The target is a protein from Cyanophyceae, known here simply as phage protein.

Target sequence: MKIQILTIEATLEKGTFKVVVLVGEKQHKFTMKVESVTVANREVQVTNGDDNFSEVFRFNQIGASDICKLVAKIYNNQVVELPADLGEFYLEKTKSALL

Starting minibinder: NNHNPPLIKVRSPKDPNKWITVTWETAIAPPYSERERKIKRLARLLFRYISLYYRLKRNRDKLSEREIRRIEREMDRLEREIDRLLKEIEQ

Co-folded model of the target and the binder:
């Protein structure tokens, strides 16, 4: 299953983004949020997806992590070229071993 | 329904352009280096801390004062361990 991030657009709520991802032939829209928390005097950024994001990527945690990384880059005013291609989903071999 | 854990990044205090990325999963297979083992331990501490942080943020009005104090004390203990471990990693 091939994954391509099409758009990551800021919303009026700071740190909240509308993300469109192509998974195989189907487009999915997600609301994703980046929050900054101070822990041990260090900036810690936490990037989450909504329930739909969690459902779509339930068995592709590497893909989910890669999408979160791009959203976090945009939150940090870094350049992200879109559309961006991500790796293939390897459910049986990779997900079990990595948890 | 949070089947995917969040992505957590920690900005390095020695280099503001560097991040320590902690994920629930890693592509790196065992055996792990000492640095990799420390990062995996850091990930567990941060995921627990952040879970408690959101529990308080989202549910404060549903929690008793006693339960809130317990969560805050646990977060303080985790924060001290996170600080110690980050200092070791940054050496």
């Amino acid at each position: 299953m091939k994954i391509q991030i099409l758009t990551i657009e800021a919303t009026l709520e700071k740190g909240t983004f509308k993300v469109v991802v192509l998974v195989g032939e189907k487009q999915h829209k997600f609301t994703m949020k980046v929050e900054s928390v101070t822990v041990a005097n260090r900036e810690v950024q936490v990037t989450n997806g909504d329930d739909n994001f969690s459902e779509v990527f339930r068995f592709n945690q590497i893909g989910a992590s890669d999408i979160c990384k791009l959203v976090a880059k945009i939150y940090n005013n870094q350049v992200v070229e879109l559309p961006a291609d991500l790796g293939e989903f390897y459910l049986e071999k990779t997900k079990s071993a990595l948890l | 329904n949070n089947h995917n854990p969040p992505l957590i990044k920690v900005r390095s205090p020695k280099d503001p352009n560097k991040w320590i990325t902690v994920t629930w999963e890693t592509a790196i297979a065992p055996p792990y280096s000492e640095r990799e083992r420390k990062i995996k331990r850091l990930a567990r501490l941060l995921f627990r801390y952040i879970s408690l942080y959101y529990r308080l943020k989202r549910n404060r009005d549903k929690l008793s004062e006693r339960e809130i104090r317990r969560i805050e004390r646990e977060m303080d203990r985790l924060e001290r361990e996170i600080d110690r471990l980050l200092k070791e990693i940054e050496q």

All structures and outcomes here are computed predictions, and none has been tested by experiment.

The first step makes two swaps in the binder, P6→L + L46→K, and predicted binding is greatly reduced. In the starting design, P6 on the binder's first strand rests against target V46 and N48, while binder L46 on the second helix only grazes target V39 and V44. The variant cannot be placed with confidence, so its contacts are unknown. A charge beside two valines could be costly, but either swap may be responsible. The starting design remains the incumbent, the best so far and the basis for the next step.

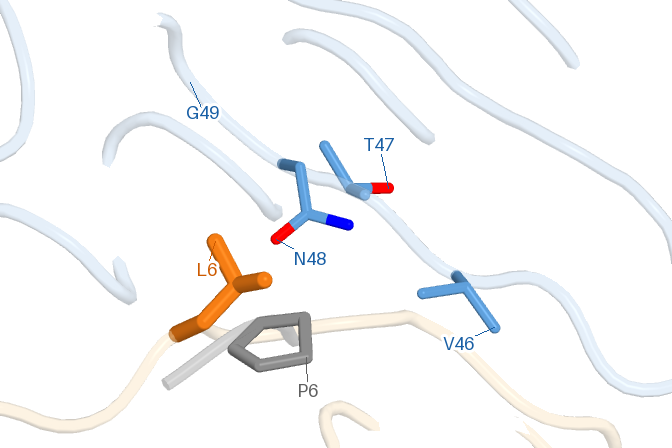
P6→L laid onto the earlier design's pose near target V46, T47, N48 and G49, with the old side chain gray, the new one orange and target residues blue. The close-ups each come from a single predicted structure, whose polar contacts are dashed; the text counts only contacts that most of the models share.

R11→S + L46→M is predicted to be neutral. Serine on the first strand gives up arginine's salt bridge and packing with target E43, but keeps the backbone pairing and adds a hydrogen bond to that residue's backbone. Methionine settles against target V44. Either the salt bridge matters little or the new contacts offset its loss. Neither swap is kept.

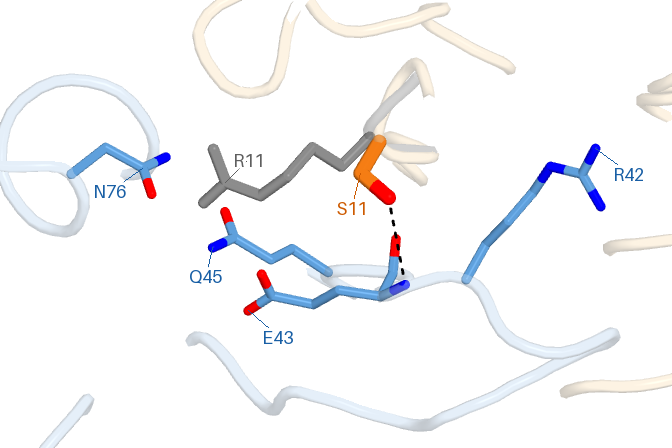
R11→S with target R42, E43, Q45 and N76.

Y54→V is computed to be unfavorable and is dropped. The tyrosine, on the second helix, lies against target E35 and hydrogen bonds to it. Valine is short, lacks a hydroxyl and makes no lasting contact, and binder K57 also loses its salt bridge to E35. The tyrosine probably helps organize this polar patch.

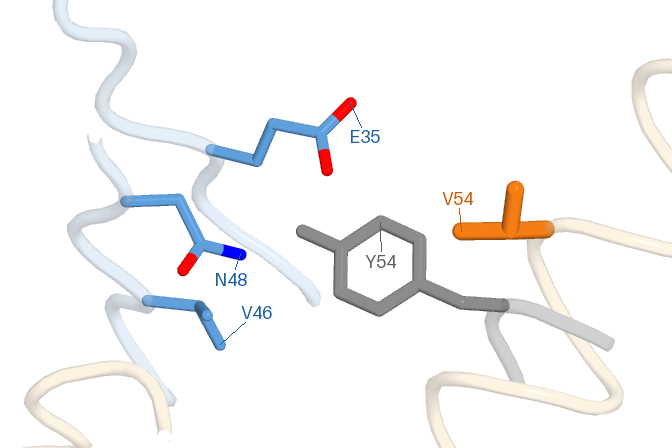
Y54→V with target E35, V46 and N48.

With P13→K + E25→R, predicted binding is unchanged. Lysine, in a binder loop, still touches target R42 but brings a like charge close to it, and the salt bridge from binder D83 to R42 disappears. On the first helix, arginine leans on target Q61, which glutamate hardly reached. Gains and losses may cancel, and the incumbent stands.

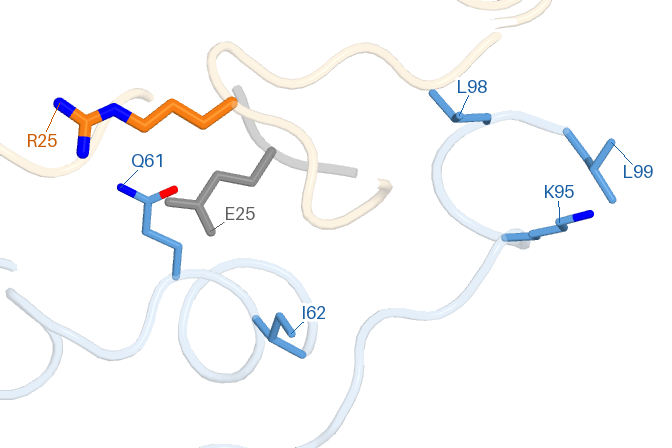
E25→R with target Q61, I62, K95, L98 and L99.

N1→T is predicted to be neutral and is not adopted. Neither residue at the binder's N-terminus holds a contact with the target.

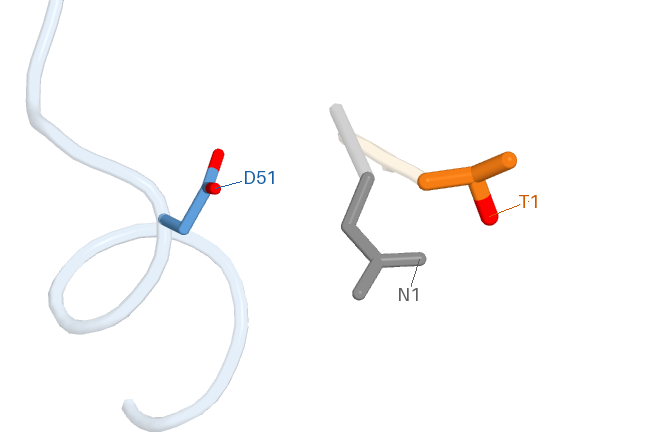
N1→T with target D51.

Predicted affinity decreases sharply with L7→H + L86→D. Histidine preserves the first strand's backbone bond to target T47 and its packing on target C68 and K69. Aspartate, on the third helix, adds a salt bridge to target R42, where leucine only packed. However, the binder shifts, and its D83 and E90 lose their own bridges to R42. The new charge pair may simply displace existing ones, though histidine could share the blame. Both swaps are discarded.

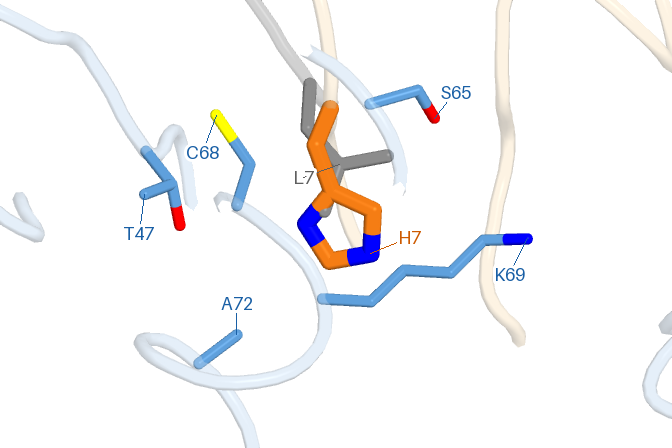
L7→H with target T47, S65, C68, K69 and A72.

E25→L leaves predicted binding unchanged. Leucine packs against target Q61 and S96, where glutamate only brushed Q61 and K95. Added contact from the first helix seems to be worth little, and the incumbent is retained.

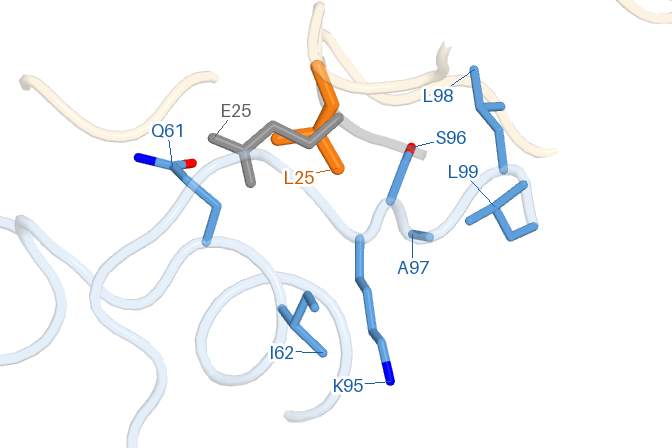
E25→L with target Q61, I62 and K95 through L99.

L86→Q is predicted to be strongly deleterious. Glutamine still lies against target R42 and even gains a hydrogen bond to it, yet the binder's pose moves. Arginine has a hydrocarbon stem beneath its charged tip, and this single swap suggests that a nonpolar partner serves it better here than an extra polar bond. Leucine stays.

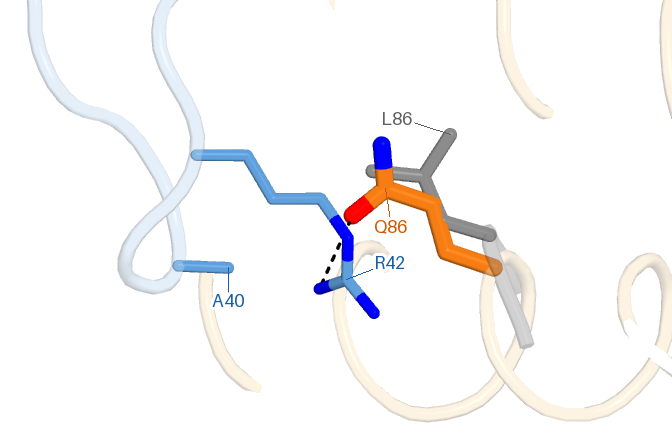
L86→Q with target A40 and R42.

The pair I8→L + D83→Y is computed to be neutral. On the first strand, leucine sits against target V44 and V46, which isoleucine only skimmed. On the third helix, tyrosine keeps aspartate's contact with target A40 but cannot form its salt bridge to target R42. Closer packing may compensate for the lost bridge. The pair is not carried forward.

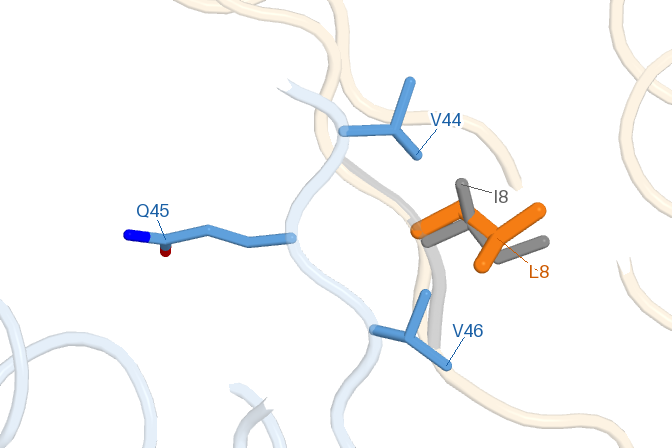
I8→L with target V44, Q45 and V46.

Predicted binding is unchanged by N1→D. The terminus still has no stable contact with the target, so its added charge appears to matter little, and asparagine stays.

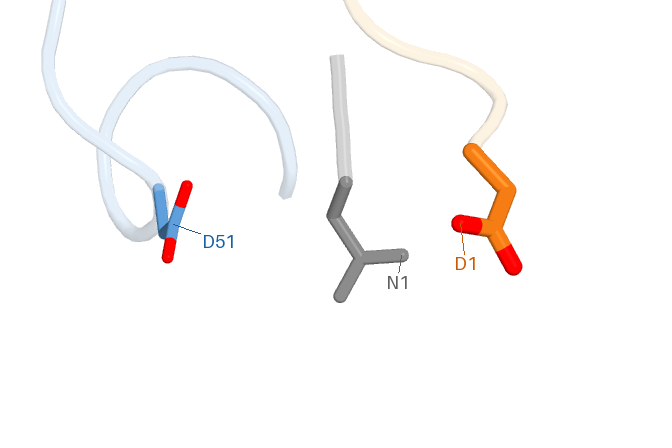
N1→D with target D51.

With L7→M, predicted affinity increases. Methionine retains the backbone bond to target T47 and the packing on target C68 and K69, and also reaches target S65. Its long, unbranched side chain probably follows this helix surface better than leucine does. Nearby, binder N4 lets go of target F57, P5 picks up target V46 and N48, and P6 trades target V46 for A64. This variant becomes the incumbent.

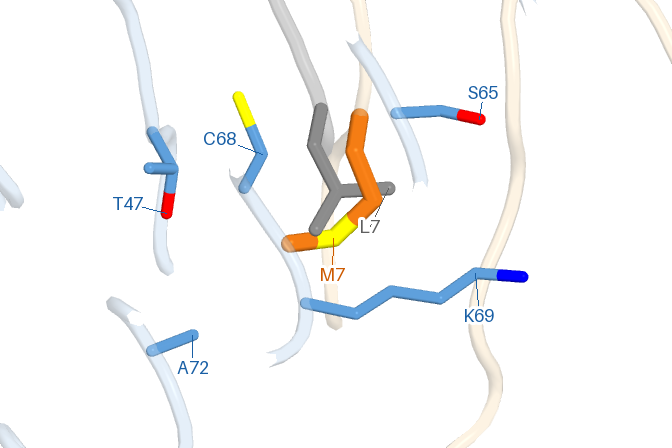
L7→M with target T47, S65, C68, K69 and A72.

Y53→W + L86→P is computed to be highly unfavorable. Tryptophan on the second helix keeps tyrosine's contact with target V37 and extends to target E35. Proline nearly loses touch with target R42, the pose shifts, and the contacts recently gained by binder P5 and P6 vanish. Proline tends to disrupt helices, which makes it the likelier cause, although the pair cannot be separated. Neither is kept.

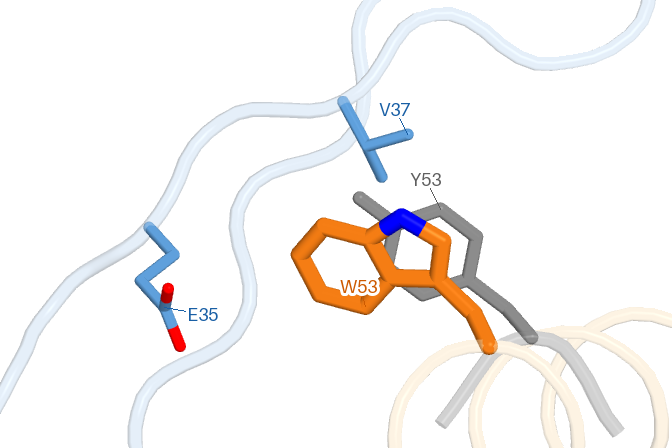
Y53→W with target E35 and V37.

Predicted binding is reduced by E79→A. From the third helix, glutamate packs against target A40 and hydrogen bonds to its backbone, probably pinning that loop. Alanine cannot make the bond and scarcely reaches A40. Packing gained by binder P13 and I50 does not make up the difference, so glutamate stays.

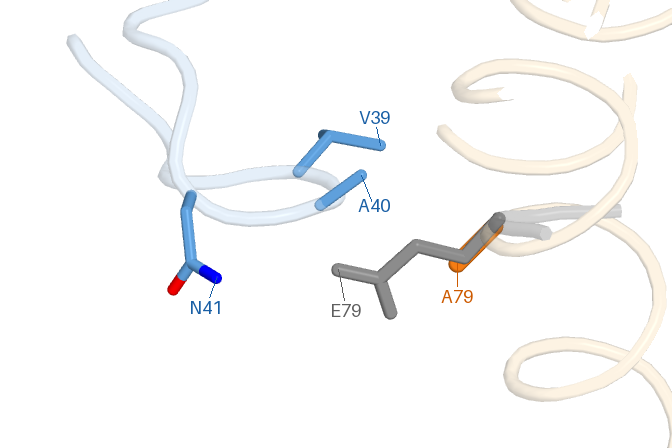
E79→A with target V39, A40 and N41.

E79→Y brings a large decrease in predicted affinity and is set aside. Tyrosine does pack on target A40, but the hydrogen bond to its backbone is again missing. The binder shifts, and its P5 comes away from target V46 and N48. Bulk appears to be no substitute for a well-placed hydrogen bond acceptor.

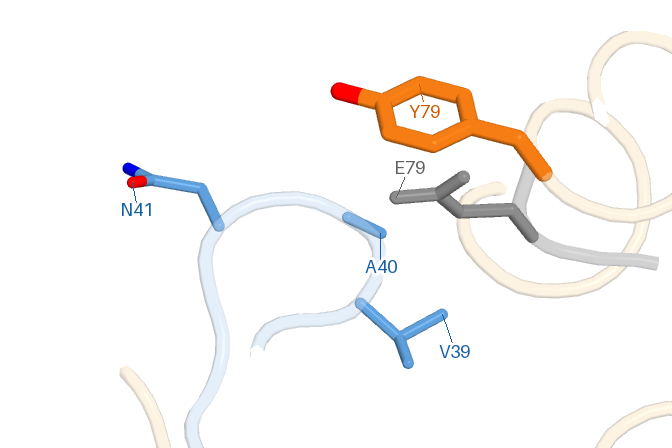
E79→Y with target V39, A40 and N41.

Y49→D + E79→Q is predicted to be severely deleterious. On the second helix, aspartate all but abandons target V39, which tyrosine covered. Glutamine packs on target V39 and A40 without making the bond to A40's backbone, and binder E90 loses its salt bridge to target R42. Both swaps remove an interaction, so the loss cannot be assigned to just one. The incumbent stands.

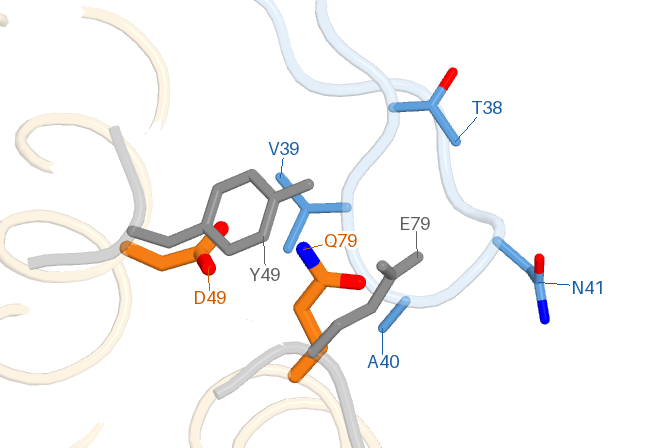
E79→Q and Y49→D with target T38, V39, A40 and N41.

For L86→F, predicted binding is reduced. Phenylalanine packs on target R42 as leucine did, but binder V10 loses R42, and binder P6 and M7 lose target S65. The larger ring may nudge the interface out of place, suggesting that this position needs leucine's size as well as its nonpolar character. The swap is dropped.

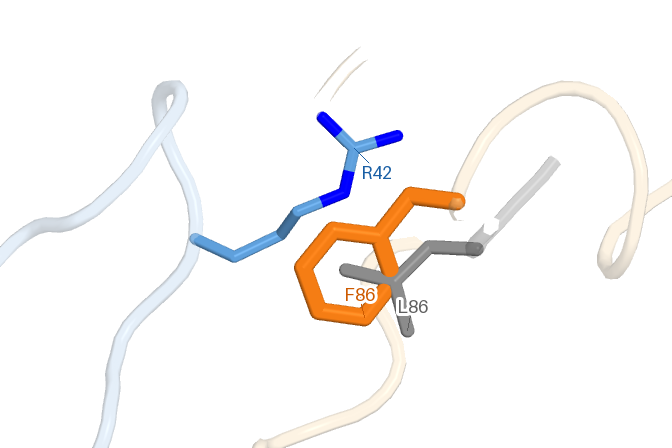
L86→F with target R42.

P6→N + W24→P is predicted to be beneficial. P6 lay against target N48, A64, S65 and C68. Asparagine instead pairs its backbone with target T47, hydrogen bonds to the backbone of target G49, and packs on target F53 and C68. Unlike proline, it has a backbone NH and a polar side chain, which may help it extend the strand pairing. Binder Y54 also gains target V46 and N48, while M7 gives up target S65 and packs on T47.

On the first helix, W24 only grazed target Q61, and proline makes no persistent contact. The new bonds point toward position 6, but neither swap is tested alone. Both enter the new incumbent.

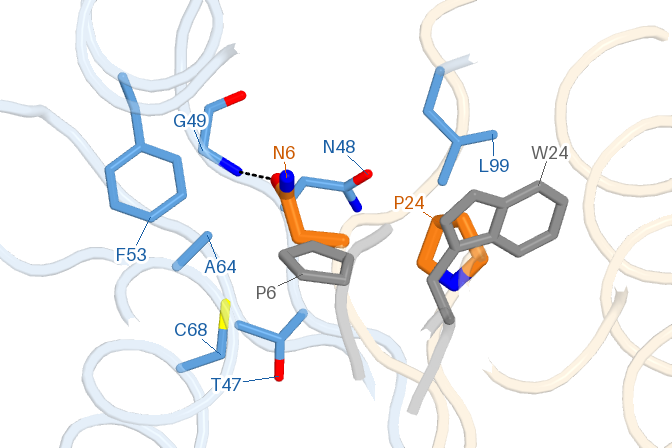
P6→N and W24→P with target T47, N48, G49, F53, A64, C68 and L99.

Predicted affinity decreases steeply with M7→Y + P24→F. Tyrosine keeps methionine's backbone bond to target T47 and its packing on target T47, C68 and K69, while phenylalanine merely brushes target Q61. The contacts do not explain the drop. A rigid ring may fit position 7 poorly, but the swap at 24 could also contribute. Neither is kept.

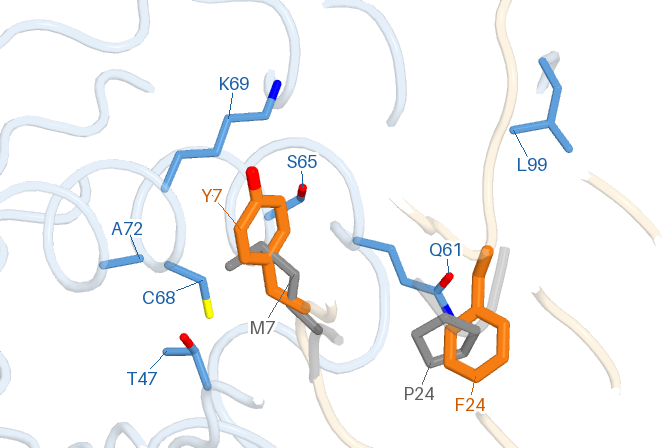
M7→Y and P24→F with target T47, Q61, S65, C68, K69, A72 and L99.

The best design overall carries P6→N + L7→M + W24→P. Its interface is modelled with confidence, and its predicted binding is greatly improved over the start.

Final minibinder: NNHNPNMIKVRSPKDPNKWITVTPETAIAPPYSERERKIKRLARLLFRYISLYYRLKRNRDKLSEREIRRIEREMDRLEREIDRLLKEIEQ

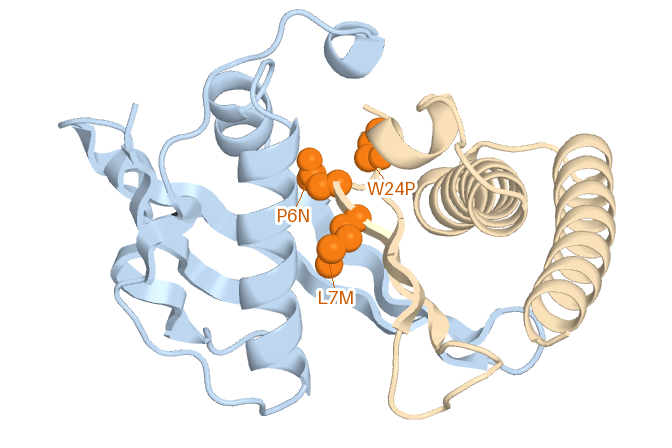
The whole final complex, with the target pale blue, the binder pale orange and the side chains that differ from the start as orange spheres.

Against this target, the predictions favor a binder strand that pairs through N6, M7 and K9 with the target's backbone at T47 and Q45. Position 7 does best with flexible, nonpolar methionine against target C68 and K69. Asparagine suits position 6, though it is only seen alongside P24.

On the binder's second helix, the predictions favor a tyrosine at 54 that can hydrogen bond to target E35, supported by the positive charge of K57. Binder Y49, I50 and Y53 cover target V39, V46 and V37, although their individual importance is not isolated. On the third helix, the preferred residues are glutamate at 79, bonded to the backbone of target A40, and leucine at 86, against target R42.

The predictions argue against shortening Y54 to valine, losing the hydrogen bond at 79, or placing a polar or larger residue at 86. Both variants with an aromatic ring at 7 also fare poorly, though each carries a second swap. Changes at binder positions 1 and 25 offer little, and an extra contact or salt bridge is no guarantee of better predicted binding.